Tuning a minibinder against a mycobacterial FHA domain-containing protein

The target is an FHA domain-containing protein from Mycobacteriales: MAIPHIDDLVGTIVPLSRDRITTVGREGDLAFADNEHLHRRILAVYWRDGGWWIENVGTWIPVRYSPKGVALSSLLEVGRAVRLSGRETAVVFRAGRTEYEIAVRIPELGPTERTVLPPPVGVETVGPESLNDDQTLMLLALCEPMLKNPGVGIDRIASMKDVELRLGWTPSKLRRKLDYLCEKLSAAGIGGLISDDGVPASNRRIVLCEWAMSTRVITAAGLTLLP

The starting minibinder: GPIDLREIPLEGLPPDERELVAAWRRNGRPPGPPMRRHERRLRDLLALAERNKDDDDPDERALARAAAEQAELAGEILEAARR

Backbone model:
């Protein structure tokens, strides 16, 4: 399709027009009408200042977005808007227990335009090269049981004391490194690491380890770096 | 009355009932891979919570509480998928 559009990936295409705001929600131009947990409108897509924008117009459901070919998603917080920078952007949100994915396609853009436009708030790519040695060792130590044994799950996540002993770090060093990494990743758009009031999230160790494993910023090959 | 498909766990569905999951596509789709991975994650979270609930380190007791909260969410997802 040669015009900008939203695709619900299961058969519905909604064209975008520069003259109007296109909405997504329980109601709107793209509607998921049978989920009572979804806001009447959660997203607005519109043309402004020479570009296409997506805005979270909900009240409390966060939205993740990721340009096609980029593994790490960025967070679109309630009330925030970002300029779309790629030909195709995956947009993901959860209402109740249902996770939704839609595609926003802007054919006139290239595959990725991040280097041409100022990055939106919370759009930073984090990969293996962006972690320093201490951050890599900490993640390896936290995830070592799961990296060693493919059948081992999050129930075996390392304790804080295990990581301290494994790396020879003091408790204060580990806390400082963990705090900083979570703040860095949260600024890059990874949700669940910092709570809404700006303090460390209670489940951040779970979130951090699941992120590290799923993105493969660490792998079993890296275990040789541990002491 | 008719069987409420949301009451049946997705990962336990025979091949014929999997077409009923496809009907959800018109209104949305389930998160991620098949529900067996979600059931395993639920069990792992519950095991973590139980292991750490009485740990003498307050950080590990806090992790137990966080795991239990995550397990509650995971269980609600699985129950909604049964409806």
């Amino acid at each position: 399709m040669a015009i900008p559009h939203i695709d619900d990936l299961v058969g519905t295409i909604v064209p975008l027009s520069r003259d109007r705001i296109t909405t997504v929600g329980r109601e709107g131009d793209l509607a998921f009408a049978d989920n009572e947990h979804l806001h009447r409108r959660i997203l607005a897509v519109y043309w402004r200042d020479g570009g296409w924008w997506i805005e979270n117009v909900g009240t409390w459901i966060p939205v993740r977005y990721s340009p096609k070919g980029v593994a790490l998603s960025s967070l679109l917080e309630v009330g925030r808007a970002v300029r779309l920078s790629g030909r195709e952007t995956a947009v993901v949100f959860r209402a109740g227990r249902t996770e939704y994915e839609i595609a926003v396609r802007i054919p006139e853009l290239g595959p990725t335009e991040r280097t041409v436009l100022p990055p939106p708030v919370g759009v930073e790519t984090v990969g293996p090269e962006s972690l320093n040695d201490d951050q890599t060792l900490m993640l390896l130590a936290l995830c070592e049981p799961m990296l060693k044994n493919p059948g081992v799950g999050i129930d075996r996540i390392a304790s804080m004391k295990d990581v301290e002993l494994r790396l020879g770090w003091t408790p204060s060093k580990l806390r400082r490194k963990l705090d900083y990494l979570c703040e860095k990743l949260s600024a890059a758009g990874i949700g669940g690491l910092i709570s809404d009031d700006g303090v460390p999230a209670s489940n951040r160790r779970i979130v951090l380890c699941e992120w590290a494993m799923s993105t493969r910023v660490i792998t079993a090959a890296g275990l040789t770096l541990l002491p | 009355g008719p069987i409420d498909l949301r009451e049946i766990p997705l990962e336990g569905l025979p091949p014929d009932e999997r077409e009923l999951v496809a009907a959800w596509r018109r209104n949305g789709r389930p998160p991620g891979p098949p529900m067996r991975r979600h059931e395993r994650r639920l069990r792992d979270l519950l095991a973590l919570a139980e292991r750490n609930k009485d740990d003498d380190d307050p950080d590990e007791r806090a992790l137990a509480r966080a795991a239990a909260e995550q397990a509650e969410l995971a269980g609600e997802i699985l129950e909604a998928a049964r409806r």

All structures and binding outcomes here are computational predictions, and none has been measured.

The first step is E11K, at a binder loop glutamate with no steady target contact. With this replacement, the binder is predicted to bind more strongly. The pose changes and Lys11 grazes target Glu99; charge attraction may help, though so light a touch is a thin explanation. This variant becomes the reference, the design we build on and compare against.

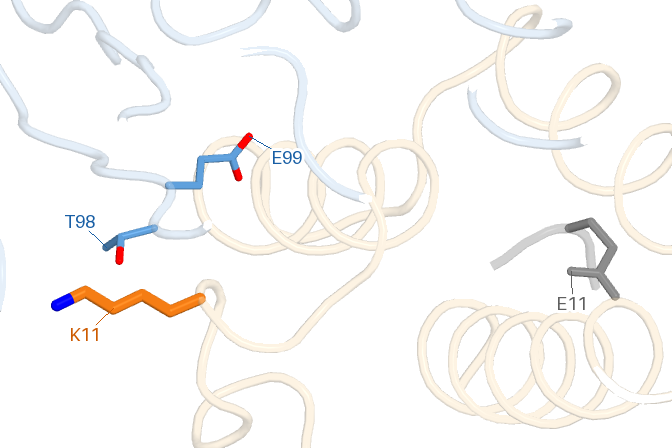
E11K near target Thr98 and Glu99, with the old side chain gray, the new one orange and target residues blue. The close-ups each come from a single predicted structure, whose polar contacts are dashed; some don't hold up in repeat predictions, and the text doesn't count them.

Step two is K11Y/R26E/G32Y/R51E. Lys11 and Arg26 brush target Glu99 and Glu101, and Gly32 makes no steady contact. Arg51, in helix 2, hydrogen-bonds to the backbone of target Asp155, close to target Arg156. If these replacements are made, predicted binding is far worse. No reliable pose emerges, and the reference stays. Glutamate cannot donate Arg51's hydrogen bond, which is a plausible cause, but four changes came together.

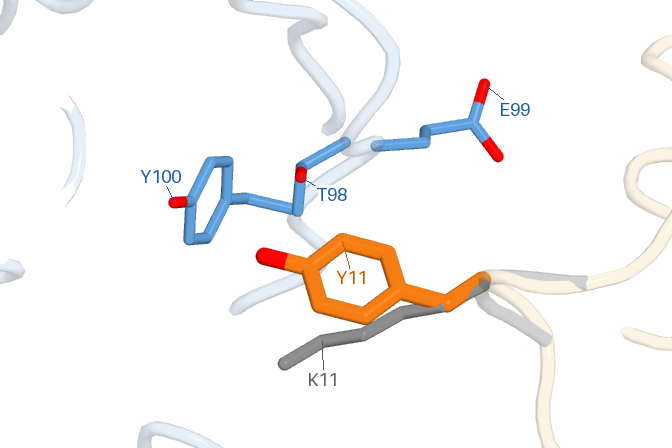
K11Y beside target Thr98, Glu99 and Tyr100, overlaid on the earlier pose.

Step three is L48Y/E60N. Leu48, in helix 2, rests against target Asp155, Ile157 and Ile206. Glu60, in helix 3, touches target Ser159, hydrogen-bonds to the Met160 backbone and forms a salt bridge with Arg205. The modelled interaction suffers badly. The binder has no convincing placement, so neither replacement is kept. Tyrosine may crowd the leucine's site, while asparagine is shorter than glutamate and lacks its charge.

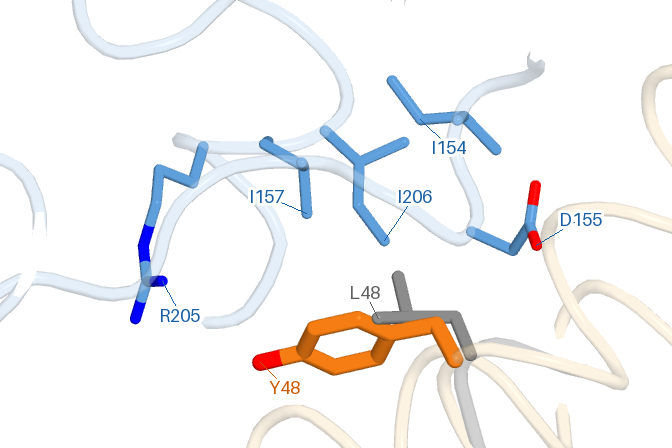
L48Y among target Ile154, Asp155, Ile157, Arg205 and Ile206, overlaid on the earlier pose.

Step four, N27Y/P34K/L48Q/E60L, changes the same two interface residues, plus Asn27 and Pro34, which have no steady contacts. Edited this way, the binder is expected to bind much less strongly. Again there is no trustworthy pose, and we keep the reference. Glutamine puts a polar group against two target isoleucines, and leucine cannot make Glu60's polar bonds; either could be responsible.

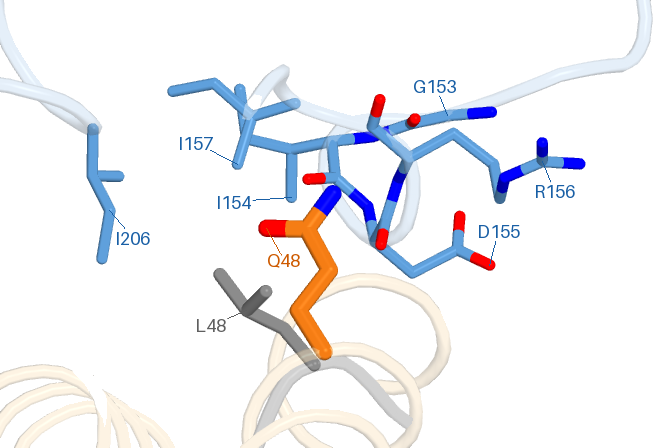
L48Q beside target residues Gly153 to Ile157 and Ile206, overlaid on the earlier pose.

Step five, P15Y/L48Y, pairs the tyrosine at Leu48's packing site with a replacement of Pro15, a helix 1 residue without steady contact. The binder is predicted to bind far worse. It finds no dependable pose and is set aside. Glu60 is intact this time, which strengthens the suspicion that position 48 needs a compact aliphatic side chain, although losing the proline could also matter.

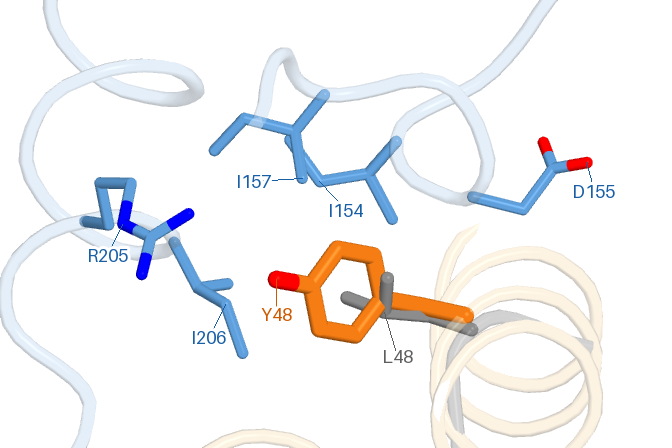
L48Y with target Ile154, Asp155, Ile157, Arg205 and Ile206, overlaid on the earlier pose.

Step six is K11H/D44F. Lys11 grazes target Glu99, while Asp44, in helix 2, lies against target Gly153 and near the like-charged Asp155. The computed interaction suffers heavily. No pose is well defined, and the reference holds. Any relief from repulsion is apparently outweighed, perhaps because a phenyl ring cannot fit so close to the target backbone, though the lysine's loss may contribute.

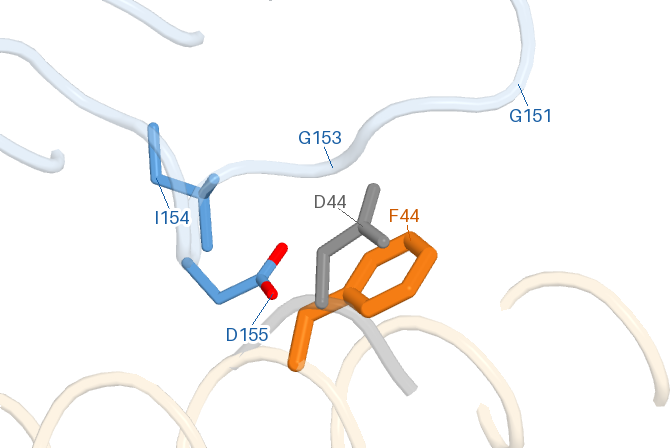
D44F beside target Gly151, Gly153, Ile154 and Asp155.

Step seven is D59E alone. Asp59, in helix 3, touches target Met160 and forms a salt bridge with target Arg175. The edited binder is predicted to bind about as strongly. The pose shifts, but Glu59 keeps both contacts, suggesting that either acid can reach. The reference is unchanged.

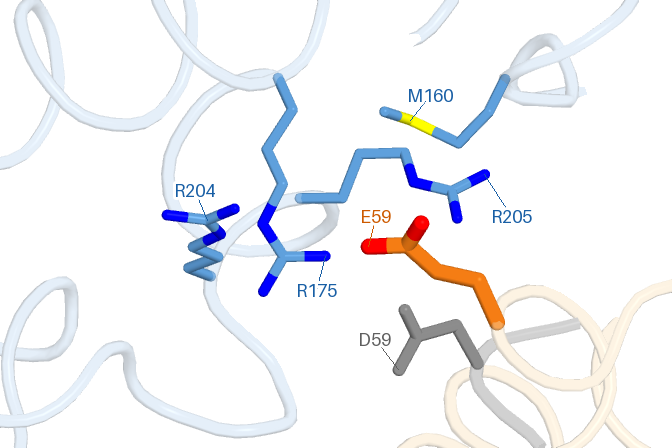
D59E with target Met160, Arg175, Arg204 and Arg205.

Step eight, P34V/H38N/L46E/D59E, combines that same replacement with three at helix 2 positions lacking steady contacts. If these are made, predicted binding is far better. The three new helix residues make no steady contact either, and Glu59 keeps target Met160 but loses its salt bridge. In the shifted pose, binder Pro15 meets target Glu210, and binder Arg40 gains a hydrogen bond to the target's Gly151 backbone. Since D59E alone did little, I suspect the other changes help seat the helix, but none can be credited individually. All four enter the reference.

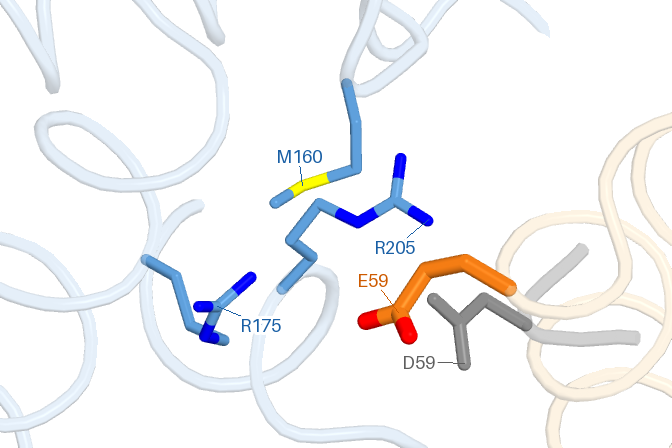
D59E with target Met160, Arg175 and Arg205.

Step nine is R26E/L42Q, in a loop and helix 2 respectively, where neither residue currently has a steady target contact. The modelled interaction benefits. Neither new side chain engages the target, but the pose shifts: binder Gln70 settles against target Asn203, and binder Asp16 approaches the like-charged target Glu210. The effect looks indirect, and these contacts only partly explain it. Both replacements are carried forward.

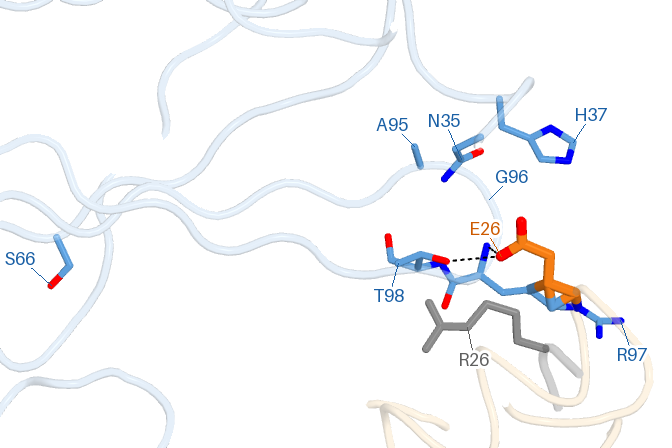
R26E with nearby target residues including Asn35, His37 and Arg97.

Step ten, A22D/N52H, alters residues in helices 1 and 2 that have no steady contacts. This variant is expected to bind about as strongly as the reference. The new residues also stay clear, and although binder Arg51 now leans on target Arg156, that brings no evident advantage. Neither replacement is kept.

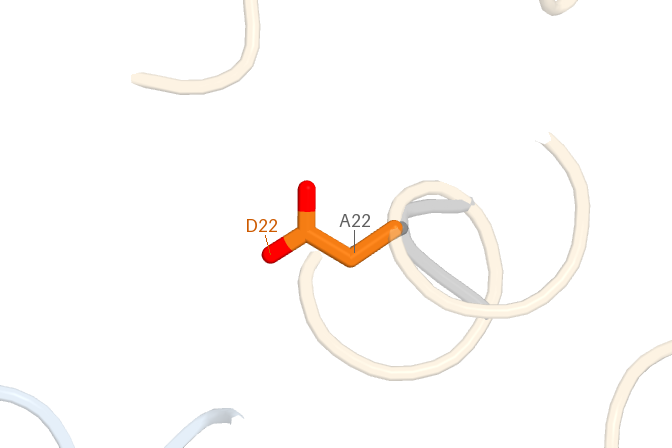
A22D, with no target residue close enough to be drawn.

Step eleven is R18K/A23I/R25H/E26Q, in helix 1 and the following loop, all without steady contacts. With these replacements, the binder is predicted to bind worse. They remain off the interface, but as the pose moves, binder Gln70 loses a hydrogen bond to target Asn203. That may be the cost, even though binder Arg51 and Leu63 pick up packing against target Arg156 and Arg205, and binder Asp16 leaves target Glu210. The reference stands.

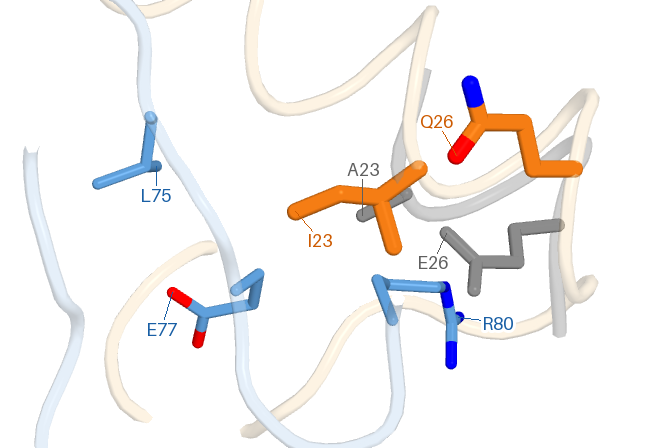
E26Q and A23I with target Leu75, Glu77 and Arg80.

Step twelve is P14K/R25S. Pro14, in the loop before helix 1, just reaches target Glu210, and Arg25 has no steady contact. The predicted interaction suffers greatly. Lys14 only skims target Asn203, Val207 and Glu210, Ser25 stays clear, and binder Asp16 moves away from target Glu210. These contacts do not explain so large a drop; perhaps the proline braces the loop, or Arg25 supports the fold. We discard both replacements.

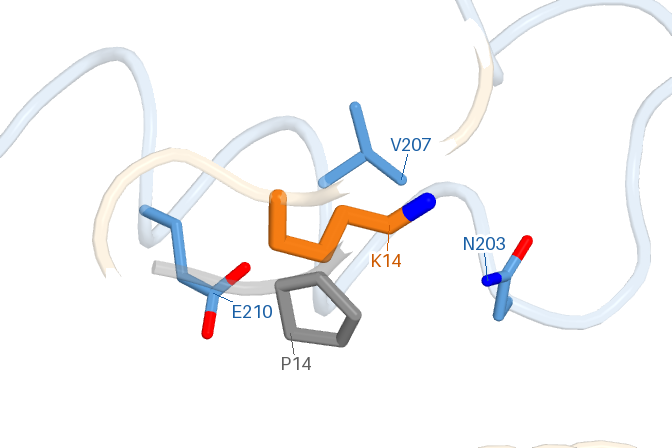
P14K near target Asn203, Val207 and Glu210.

Step thirteen isolates E26Q, at a loop position with no steady contact. The edited binder is computed to bind about as strongly. Gln26 stays off the target, and separating binder Asp16 from target Glu210 brings no clear gain. So step eleven's loss probably involved its other replacements. The reference keeps Glu26.

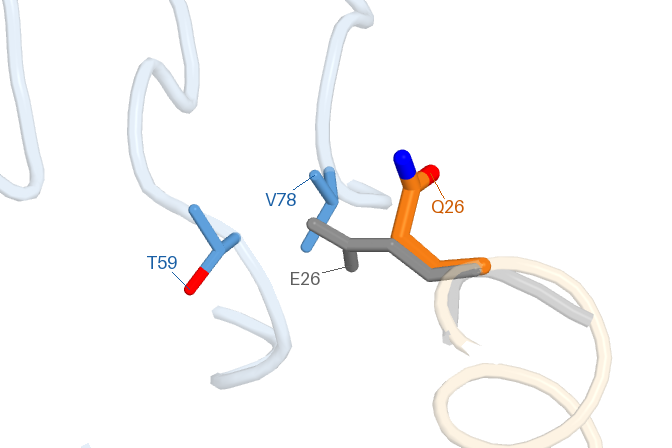
E26Q with target Thr59 and Val78.

Step fourteen is R40L/L45W/E59K/L63R. Arg40 hydrogen-bonds to the target's Gly151 backbone, Leu45 contacts target Ile154 and Ile206, and Leu63 also meets Ile206. Glu59 touches target Met160 and, in the present reference, again pairs with Arg175. If these replacements are made, predicted binding is far worse. No credible pose remains, and the variant is dropped. Any of them could be to blame: a lost hydrogen bond, a bulky tryptophan, a lysine facing arginine, or a charge on a hydrophobic patch.

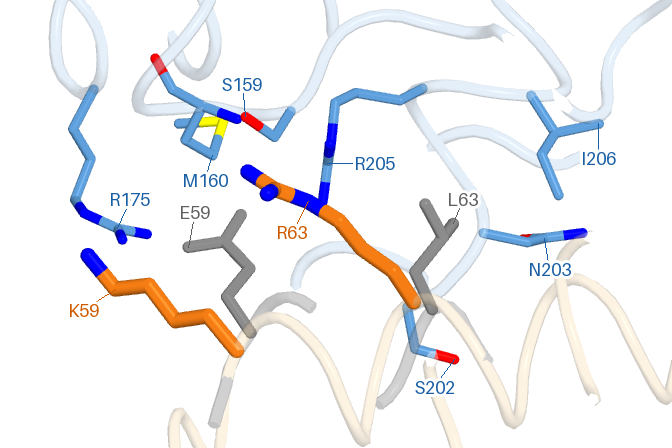
L63R and E59K near target Met160, Arg175, Arg205 and Ile206, overlaid on the earlier pose.

Step fifteen is E60K alone, replacing the glutamate that engages target Ser159, the Met160 backbone and Arg205. The modelled interaction suffers severely. No reliable pose is found, and the reference stays. Lysine cannot accept the backbone hydrogen bond and should repel Arg205. A need for an acid here would also fit the earlier asparagine and leucine variants.

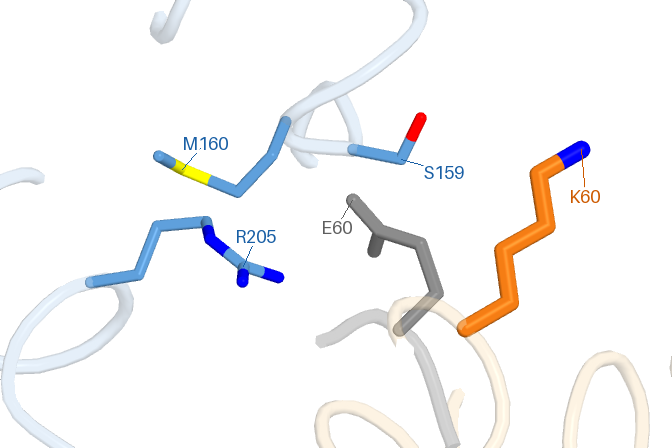
E60K with target Ser159, Met160 and Arg205.

The best design overall is the reference from step nine, carrying E11K/R26E/P34V/H38N/L42Q/L46E/D59E. It has a confidently modelled interface and is predicted to bind far better than the start.

Its sequence: GPIDLREIPLKGLPPDERELVAAWRENGRPPGPVMRRNERRQRDLEALAERNKDDDDPEERALARAAAEQAELAGEILEAARR

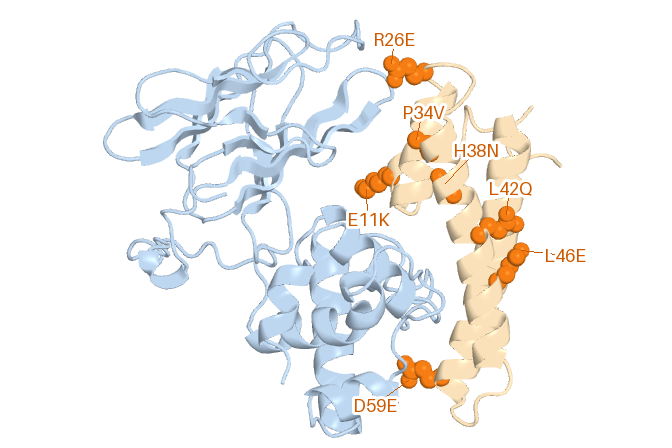
The whole final complex, with the target pale blue, the binder pale orange and side chains that differ from the start as orange spheres.

Against this target, the predictions favor an interface carried by binder helices 2 and 3. Leucines at 45, 48 and 63 cover the target's Ile154, Ile157 and Ile206. Binder Glu60 meets target Arg205 and the Met160 backbone, and either acid at 59 can pair with target Arg175. Binder Arg40 and Arg51 donate hydrogen bonds to the backbone of the target loop spanning Gly151 to Ile157, against which the small Asp44 fits. Around this core, binder Arg41 pairs with target Glu210, Pro15 rests on target Glu210 and Ser214, and Ala66 and Gln70 meet target Asn203.

The clearest thing to avoid is a positive charge at 60. The predictions also disfavor aromatics at 44, 45 and 48, polar replacements for the leucines, and losing Arg40, Arg51 or Pro14, though that evidence comes from combined replacements. The predicted gains came from keeping the core chemistry while varying peripheral positions, which appear to adjust how the binder sits.